# Side-chain preferences of a minibinder for a glutamine amidotransferase domain

An exposed strand flanked by hydrophobic side chains poses two chemical problems: a partner must satisfy the strand's backbone hydrogen bonds while fitting the nonpolar surface on either side. Here the site belongs to a glutamine amidotransferase domain-containing protein from Lactobacillaceae, and the partner is a 63-residue minibinder.

Target sequence: MGYVITKSPAKEVGWAPVYRQTTTIPDIPDKLLALHWHEEMFEIPQEAELLFSSDAVKNQGFVMNHRVVGLQFHFEPQDNDVREIVTNDASYIAGTIFKQTATDILKTPVPKENQEAMFQILNYISADK

Starting binder: QYRRPARLFLPAPRGLTYVLQRLPDGRWRLRAYPNREVVEEFRRPSRRPGRILTRAEVLALIR

Every structure and outcome below is computed, and none has been measured in a laboratory.

In the starting model, R7 and F9 in the binder's first strand pair with the backbone of target R67, V69 and L71. The binder's first helix covers target Y3 and I5, and its second lies along target M118, F119 and L122. Each mutant is made from, and compared with, the best design so far, called the parent. Residues belong to the binder unless assigned to the target.

## 1. R36S

R36S is predicted to make the binder bind about as well as before. R36, in the first helix, only grazes target I5, and serine makes no lasting contact, so the long cationic side chain appears dispensable. The change is not kept.

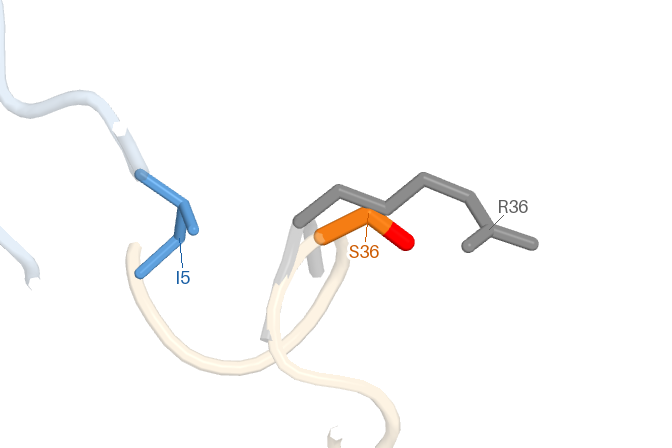
R36S beside target I5, with the old side chain gray, the new one orange and the target blue. Throughout, dashed lines are the polar contacts of just the one model drawn; the text goes by what most predictions agree on, which may be fewer bonds.

## 2. R14G

Carrying R14G, the binder is expected to bind less readily, and the parent stands. Neither residue at this loop position touches the target steadily, so contacts do not explain the loss. Glycine may make the loop too flexible.

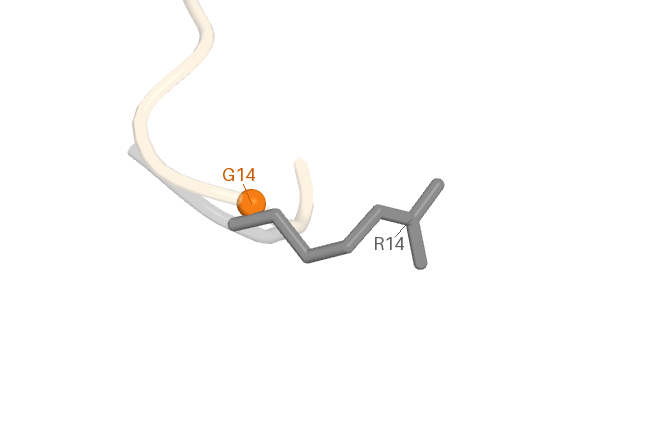
R14G, with no target residue near enough to draw.

## 3. A60R

Introduced into the second helix, A60R improves the predicted affinity. Alanine has no steady partner, whereas arginine reaches target D81 and forms a salt bridge. This charge pair plausibly outweighs the lost contact between L59 and target L122. The mutant becomes the parent.

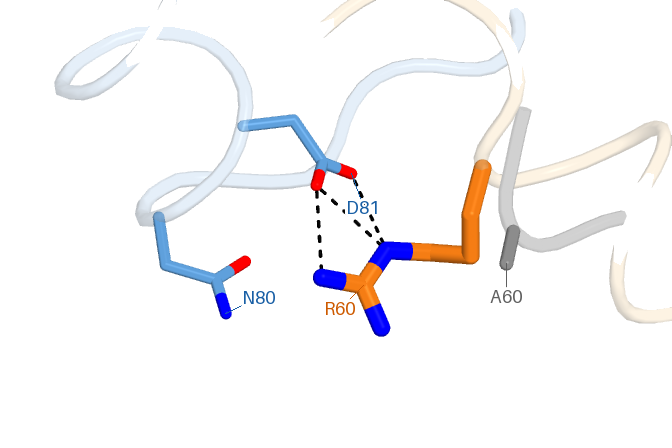
A60R near target N80 and D81, with the old binder laid onto the new pose.

## 4. I62L

After I62L, the modelled complex stays about as strong as before. Leucine preserves this second-helix position's contacts with target H74, P77 and I85 but gives up target E76. The two isomers seem interchangeable here, and I62 is retained.

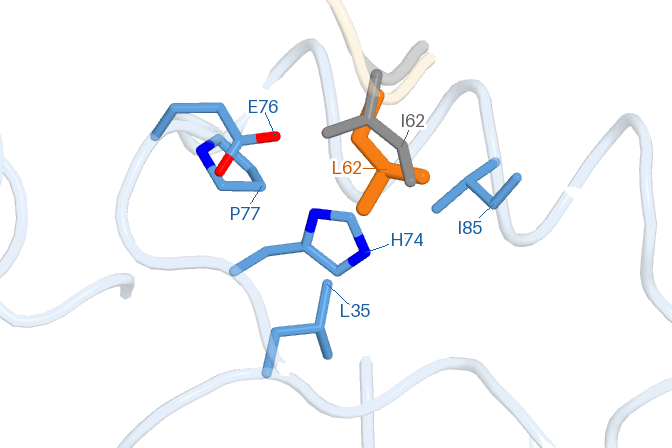
I62L among target L35, H74, E76, P77 and I85.

## 5. L8A/L10R/R36P

With L8A/L10R/R36P, the binder is predicted to bind far less avidly, and the mutant is discarded. It cannot be placed reliably on the target. In the parent's first strand, L8 rests on target V69 and L10 on target L71 and M118. Alanine removes nonpolar surface, arginine brings charge to a hydrophobic patch, and proline may distort the first helix; any of these could be responsible.

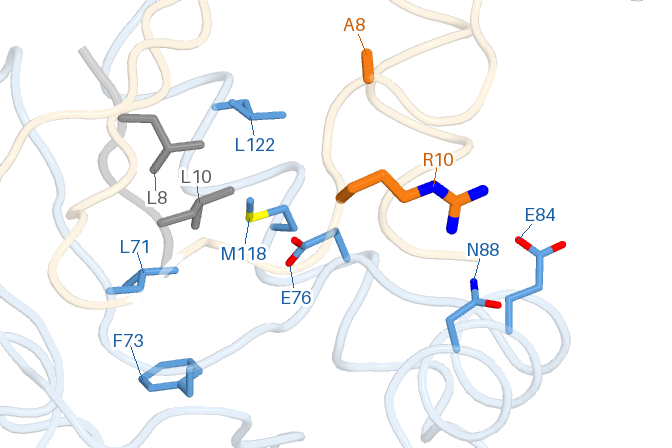
L10R and L8A laid onto the parent's pose, near target residues including L71, M118 and L122.

## 6. L61A

L61A makes no appreciable difference to predicted binding. Neither side chain at this second-helix position engages the target steadily. Elsewhere, gains such as L8 meeting target L122 accompany losses such as P11 leaving target L71. The parent is unchanged.

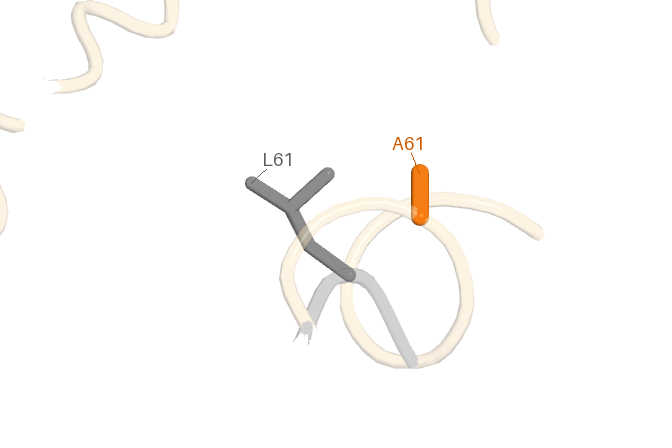
L61A, with the old binder laid onto the new pose and no target residue close enough to show.

## 7. R36S/V39S/R55Q

Bearing R36S/V39S/R55Q, the binder is expected to bind more readily. Q55, in the second helix, keeps arginine's contact with target L122 and its hydrogen bond to target N123, and adds target F119. In the first helix, S36 has no steady partner, and S39 only brushes target Y3, where valine lay against target Y3 and I5. L8 also gains target L71 and L122. The helices may be settling into a better fit, but this mutant cannot apportion the credit. All three changes are carried forward.

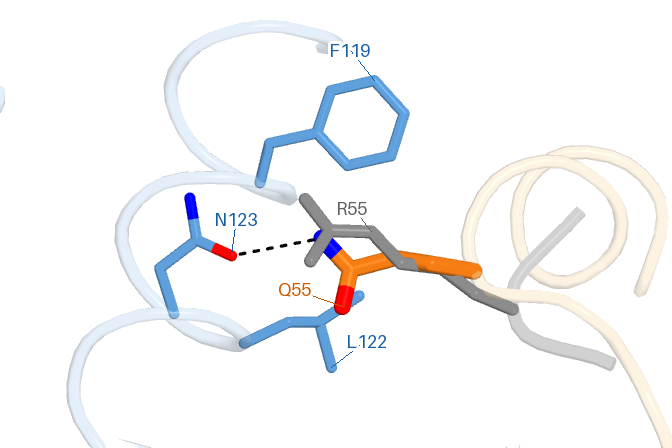
R55Q beside target F119, L122 and N123.

## 8. L8M

Placed in the first strand, L8M roughly conserves the computed affinity. Methionine still meets target V69, M118 and L122, exchanging target L71 for I121. The pocket apparently accepts another nonpolar chain of similar size, though the parent keeps leucine.

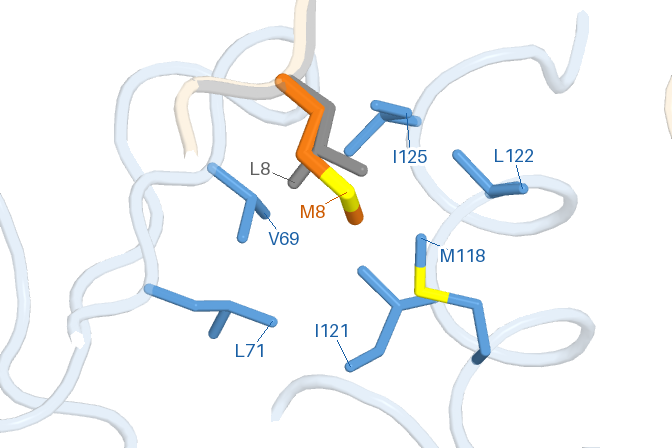
L8M among target V69, L71, M118, I121, L122 and I125.

## 9. P13L

Owing to P13L, the modelled complex weakens, and proline stays. P13, in the first strand, lightly touches target I85 and D89, while leucine finds no stable contact and R60 no longer rests against target D81. Proline's value may lie in restraining the backbone.

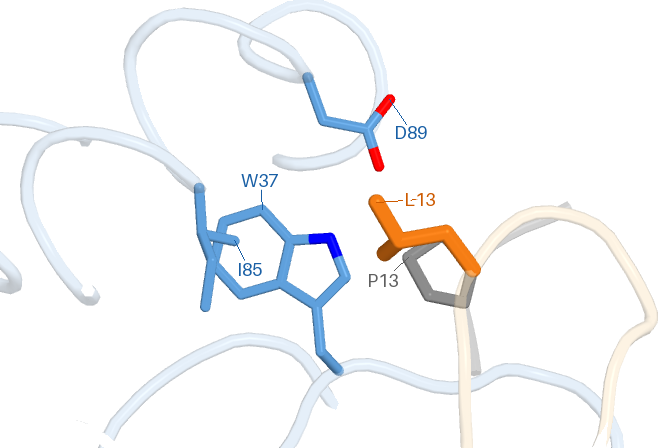
P13L near target W37, I85 and D89.

## 10. A6Q/F9M/R22H

With A6Q/F9M/R22H, the binder is predicted to bind less avidly. Loop residue Q6 replaces alanine's packing against target I125 with a hydrogen bond to its backbone, and touches target R67. M9 keeps the strand pairing but trades target V68 for target F42 and F62. H22, in the second strand, loses the hydrogen bond to target S126. L8 also withdraws from target L71, M118 and L122, which may contribute, although no single change can be blamed. None is kept.

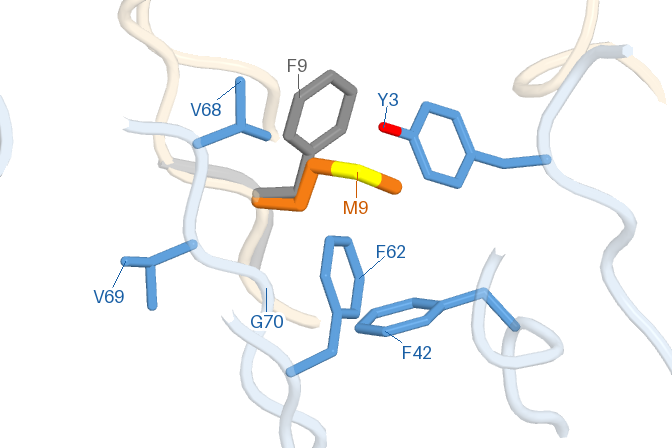
F9M with target residues including Y3, F42, F62 and V68.

## 11. A6G/F9W/L59A

A6G/F9W/L59A makes predicted binding far worse. G6 only skims target R67 and I125. W9 remains paired but leaves target Y3 for target F42, P45 and F62, while A59 gives up leucine's second-helix contacts with target Q115 and F119. A looser loop, an oversized ring and lost hydrophobic cover are all possible causes. The parent stands.

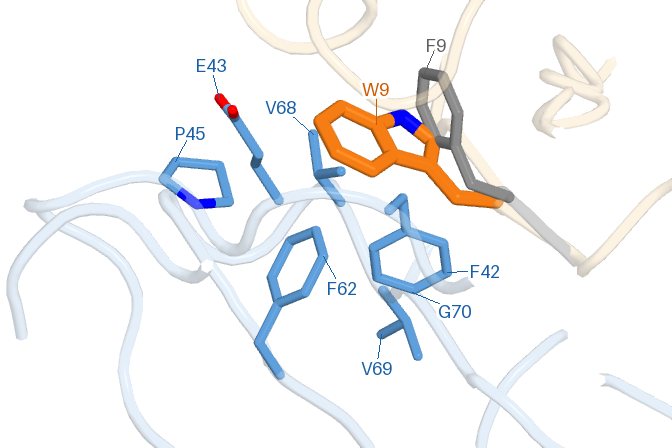
F9W with target residues including F42, P45, F62 and V68.

## 12. Q55M

Carrying Q55M, the binder is expected to bind less readily. Methionine holds on to target L122 but loses target F119 and the hydrogen bond to target N123. Both arginine and glutamine make that bond, suggesting that the position needs a polar tip. Q55 is retained.

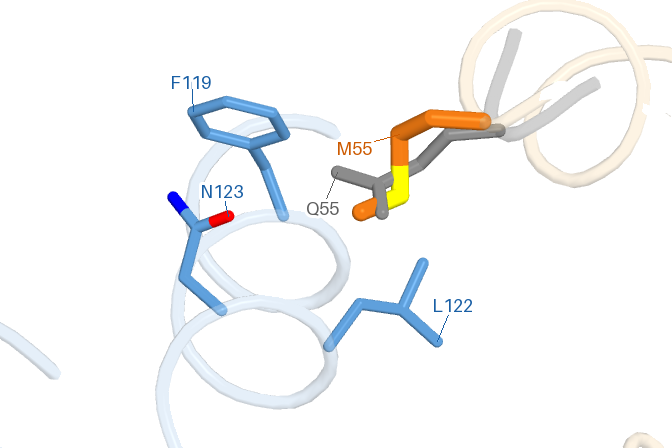
Q55M beside target F119, L122 and N123.

## 13. A6F/R7Q/R22Y

Introduced together, A6F/R7Q/R22Y compromise the predicted affinity and are dropped. F6 and Y22 both reach target K129, and Q7 maintains the backbone pairing while touching target V68. However, position 22 loses its hydrogen bond to target S126, and L8 shifts from target L71, M118 and L122 to target I125. As in mutant 10, added bulk at the edge may pull the strand from its seat, though the changes are not separated.

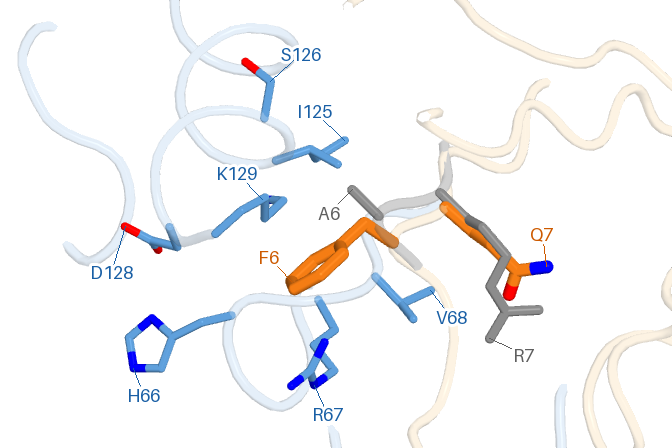
R7Q and A6F near target residues including R67, V68, I125 and K129.

## 14. L61A

Owing to L61A, the modelled complex now strengthens, and the mutant becomes the parent. Leucine only grazes target E76 and alanine has no steady contact, so the effect seems indirect. P11 gains target F73, W28 gains target S126, and S39 bonds to the backbone of target G2, although L8 and L59 shed some contacts. The same change is neutral in mutant 6, so its benefit may depend on R36S/V39S/R55Q.

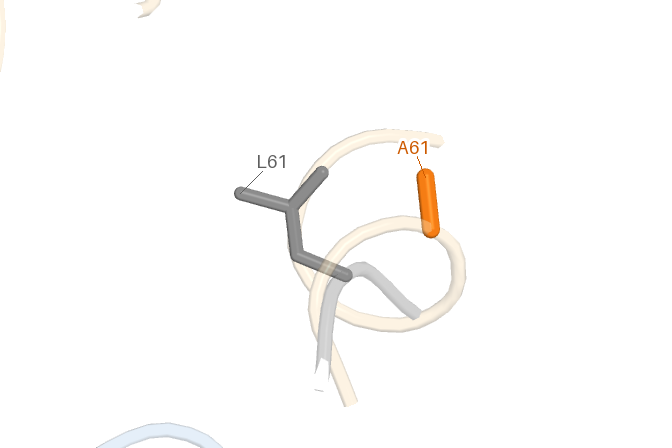
L61A, with the old binder superposed on the new pose and no target residue within drawing range.

## 15. I62F

With I62F, the binder is predicted to bind less avidly. Both side chains lie against target E76, but L10 loses target M118 and R22 loses its hydrogen bond to target S126. Since leucine is tolerated in mutant 4, the larger, rigid ring may disturb the fit. Isoleucine stays.

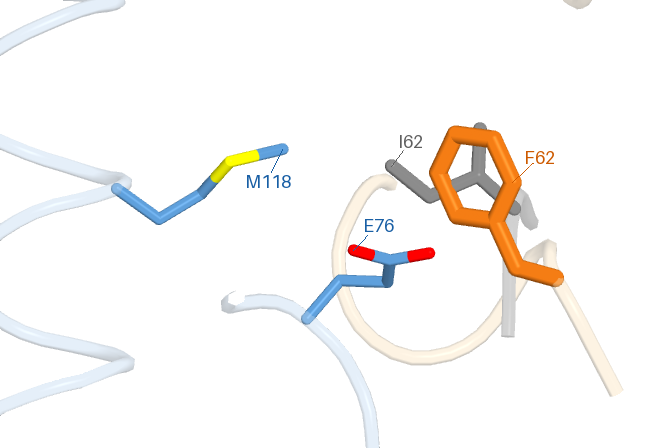
I62F beside target E76 and M118.

## 16. S39V

S39V, which restores the starting residue, makes predicted binding worse. Serine hydrogen-bonds to the backbone of target G2 and sits against target V4, whereas valine has no hydroxyl and merely brushes target Y3 and V4. This isolates a benefit of serine in the current parent, probably from its small polar side chain, and S39 is kept.

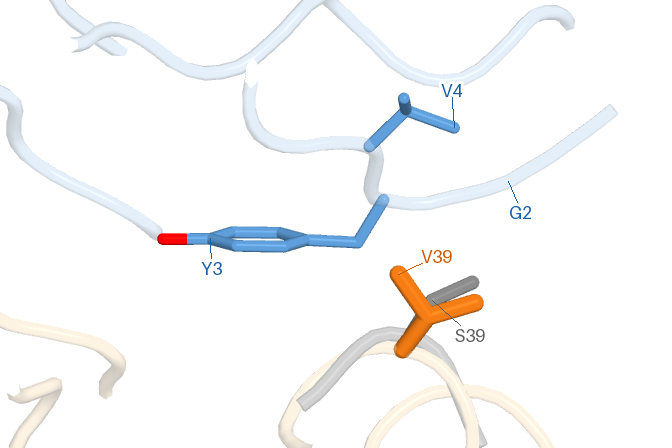
S39V beside target G2, Y3 and V4.

## 17. R7I

Bearing R7I, the binder is expected to bind far less readily, and arginine is retained. Isoleucine preserves the backbone bonds to target R67 and V69 and adds contact with target V68. S39 moves its hydrogen bond from target G2 to Y3 and leaves target V4. These modest shifts do not explain so large a loss.

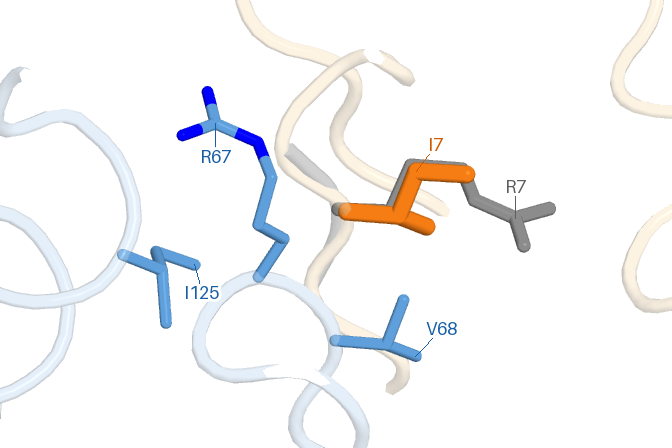
R7I near target R67, V68 and I125.

## 18. F9Q

Introduced into the first strand, F9Q severely compromises the predicted affinity. No reliable binding geometry emerges. In the parent, F9 lies against target Y3 and V68 while its backbone pairs with target V69 and L71. A polar amide probably cannot replace the ring that covers this nonpolar surface. The change is rejected.

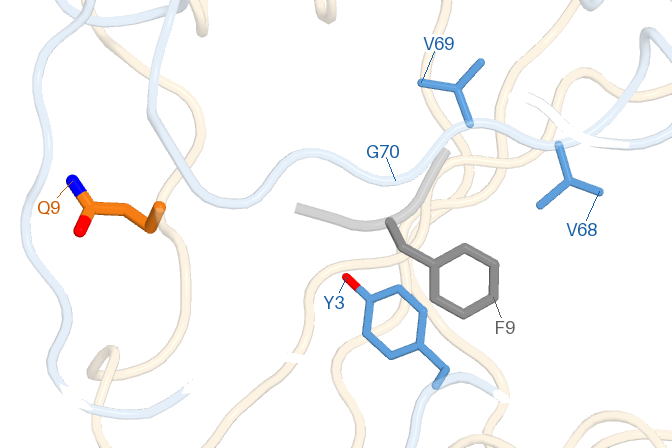
F9Q laid onto the parent's pose, with target Y3, V68, V69 and G70.

## 19. L8Q

Owing to L8Q, the modelled complex weakens greatly, and the parent stands. Leucine nestles against target V69 and L122, whereas the mutant has no dependable placement. Methionine, of similar size, is tolerated here, so the likely cost is burying a polar amide among hydrophobic groups.

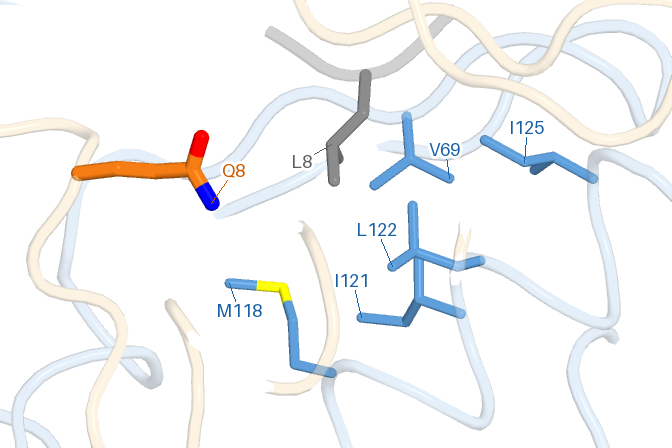
L8Q laid onto the parent's pose, with target V69, M118, I121, L122 and I125.

## What the target asks of a binder

The best design is mutant 14, which carries R36S/V39S/R55Q/A60R/L61A. It is predicted to bind far better than the starting binder, and its interface is modelled with confidence.

Final binder: QYRRPARLFLPAPRGLTYVLQRLPDGRWRLRAYPNSEVSEEFRRPSRRPGRILTQAEVLRAIR

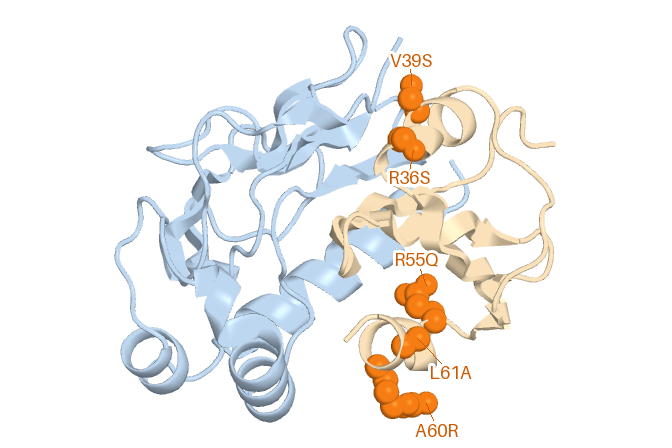
The final complex, with the target pale blue, the binder pale orange and side chains that differ from the start as orange spheres.

The predictions favor, above all, a strand that pairs with target R67, V69 and L71 and presents nonpolar side chains on both faces. Position 8 suits leucine or methionine against target V69 and L122, and position 9 suits phenylalanine against target Y3 and V68. L10 and P11 extend this surface to target M118 and H74, though neither is tested alone. R7, P13 and R14 are each preferred to the one replacement tried, for reasons the contacts leave unclear.

Around the strand, the models favor specific polar partners: serine at 39 for the backbone of target G2, a hydrogen-bonding residue such as glutamine at 55 for target N123, and arginine at 60. R60 bridges to target D81 when introduced, although R63 holds that bridge in the final model. Position 62 suits isoleucine or leucine, and alanine at 61 helps only in the later background. A6, R22 and L59 meet target I125, S126 and F119 respectively, but are changed only in combinations, all unfavorable.

The predictions argue most strongly against glutamine at 8 or 9 and isoleucine at 7, and also against phenylalanine at 62 and nonpolar replacements at 39 or 55.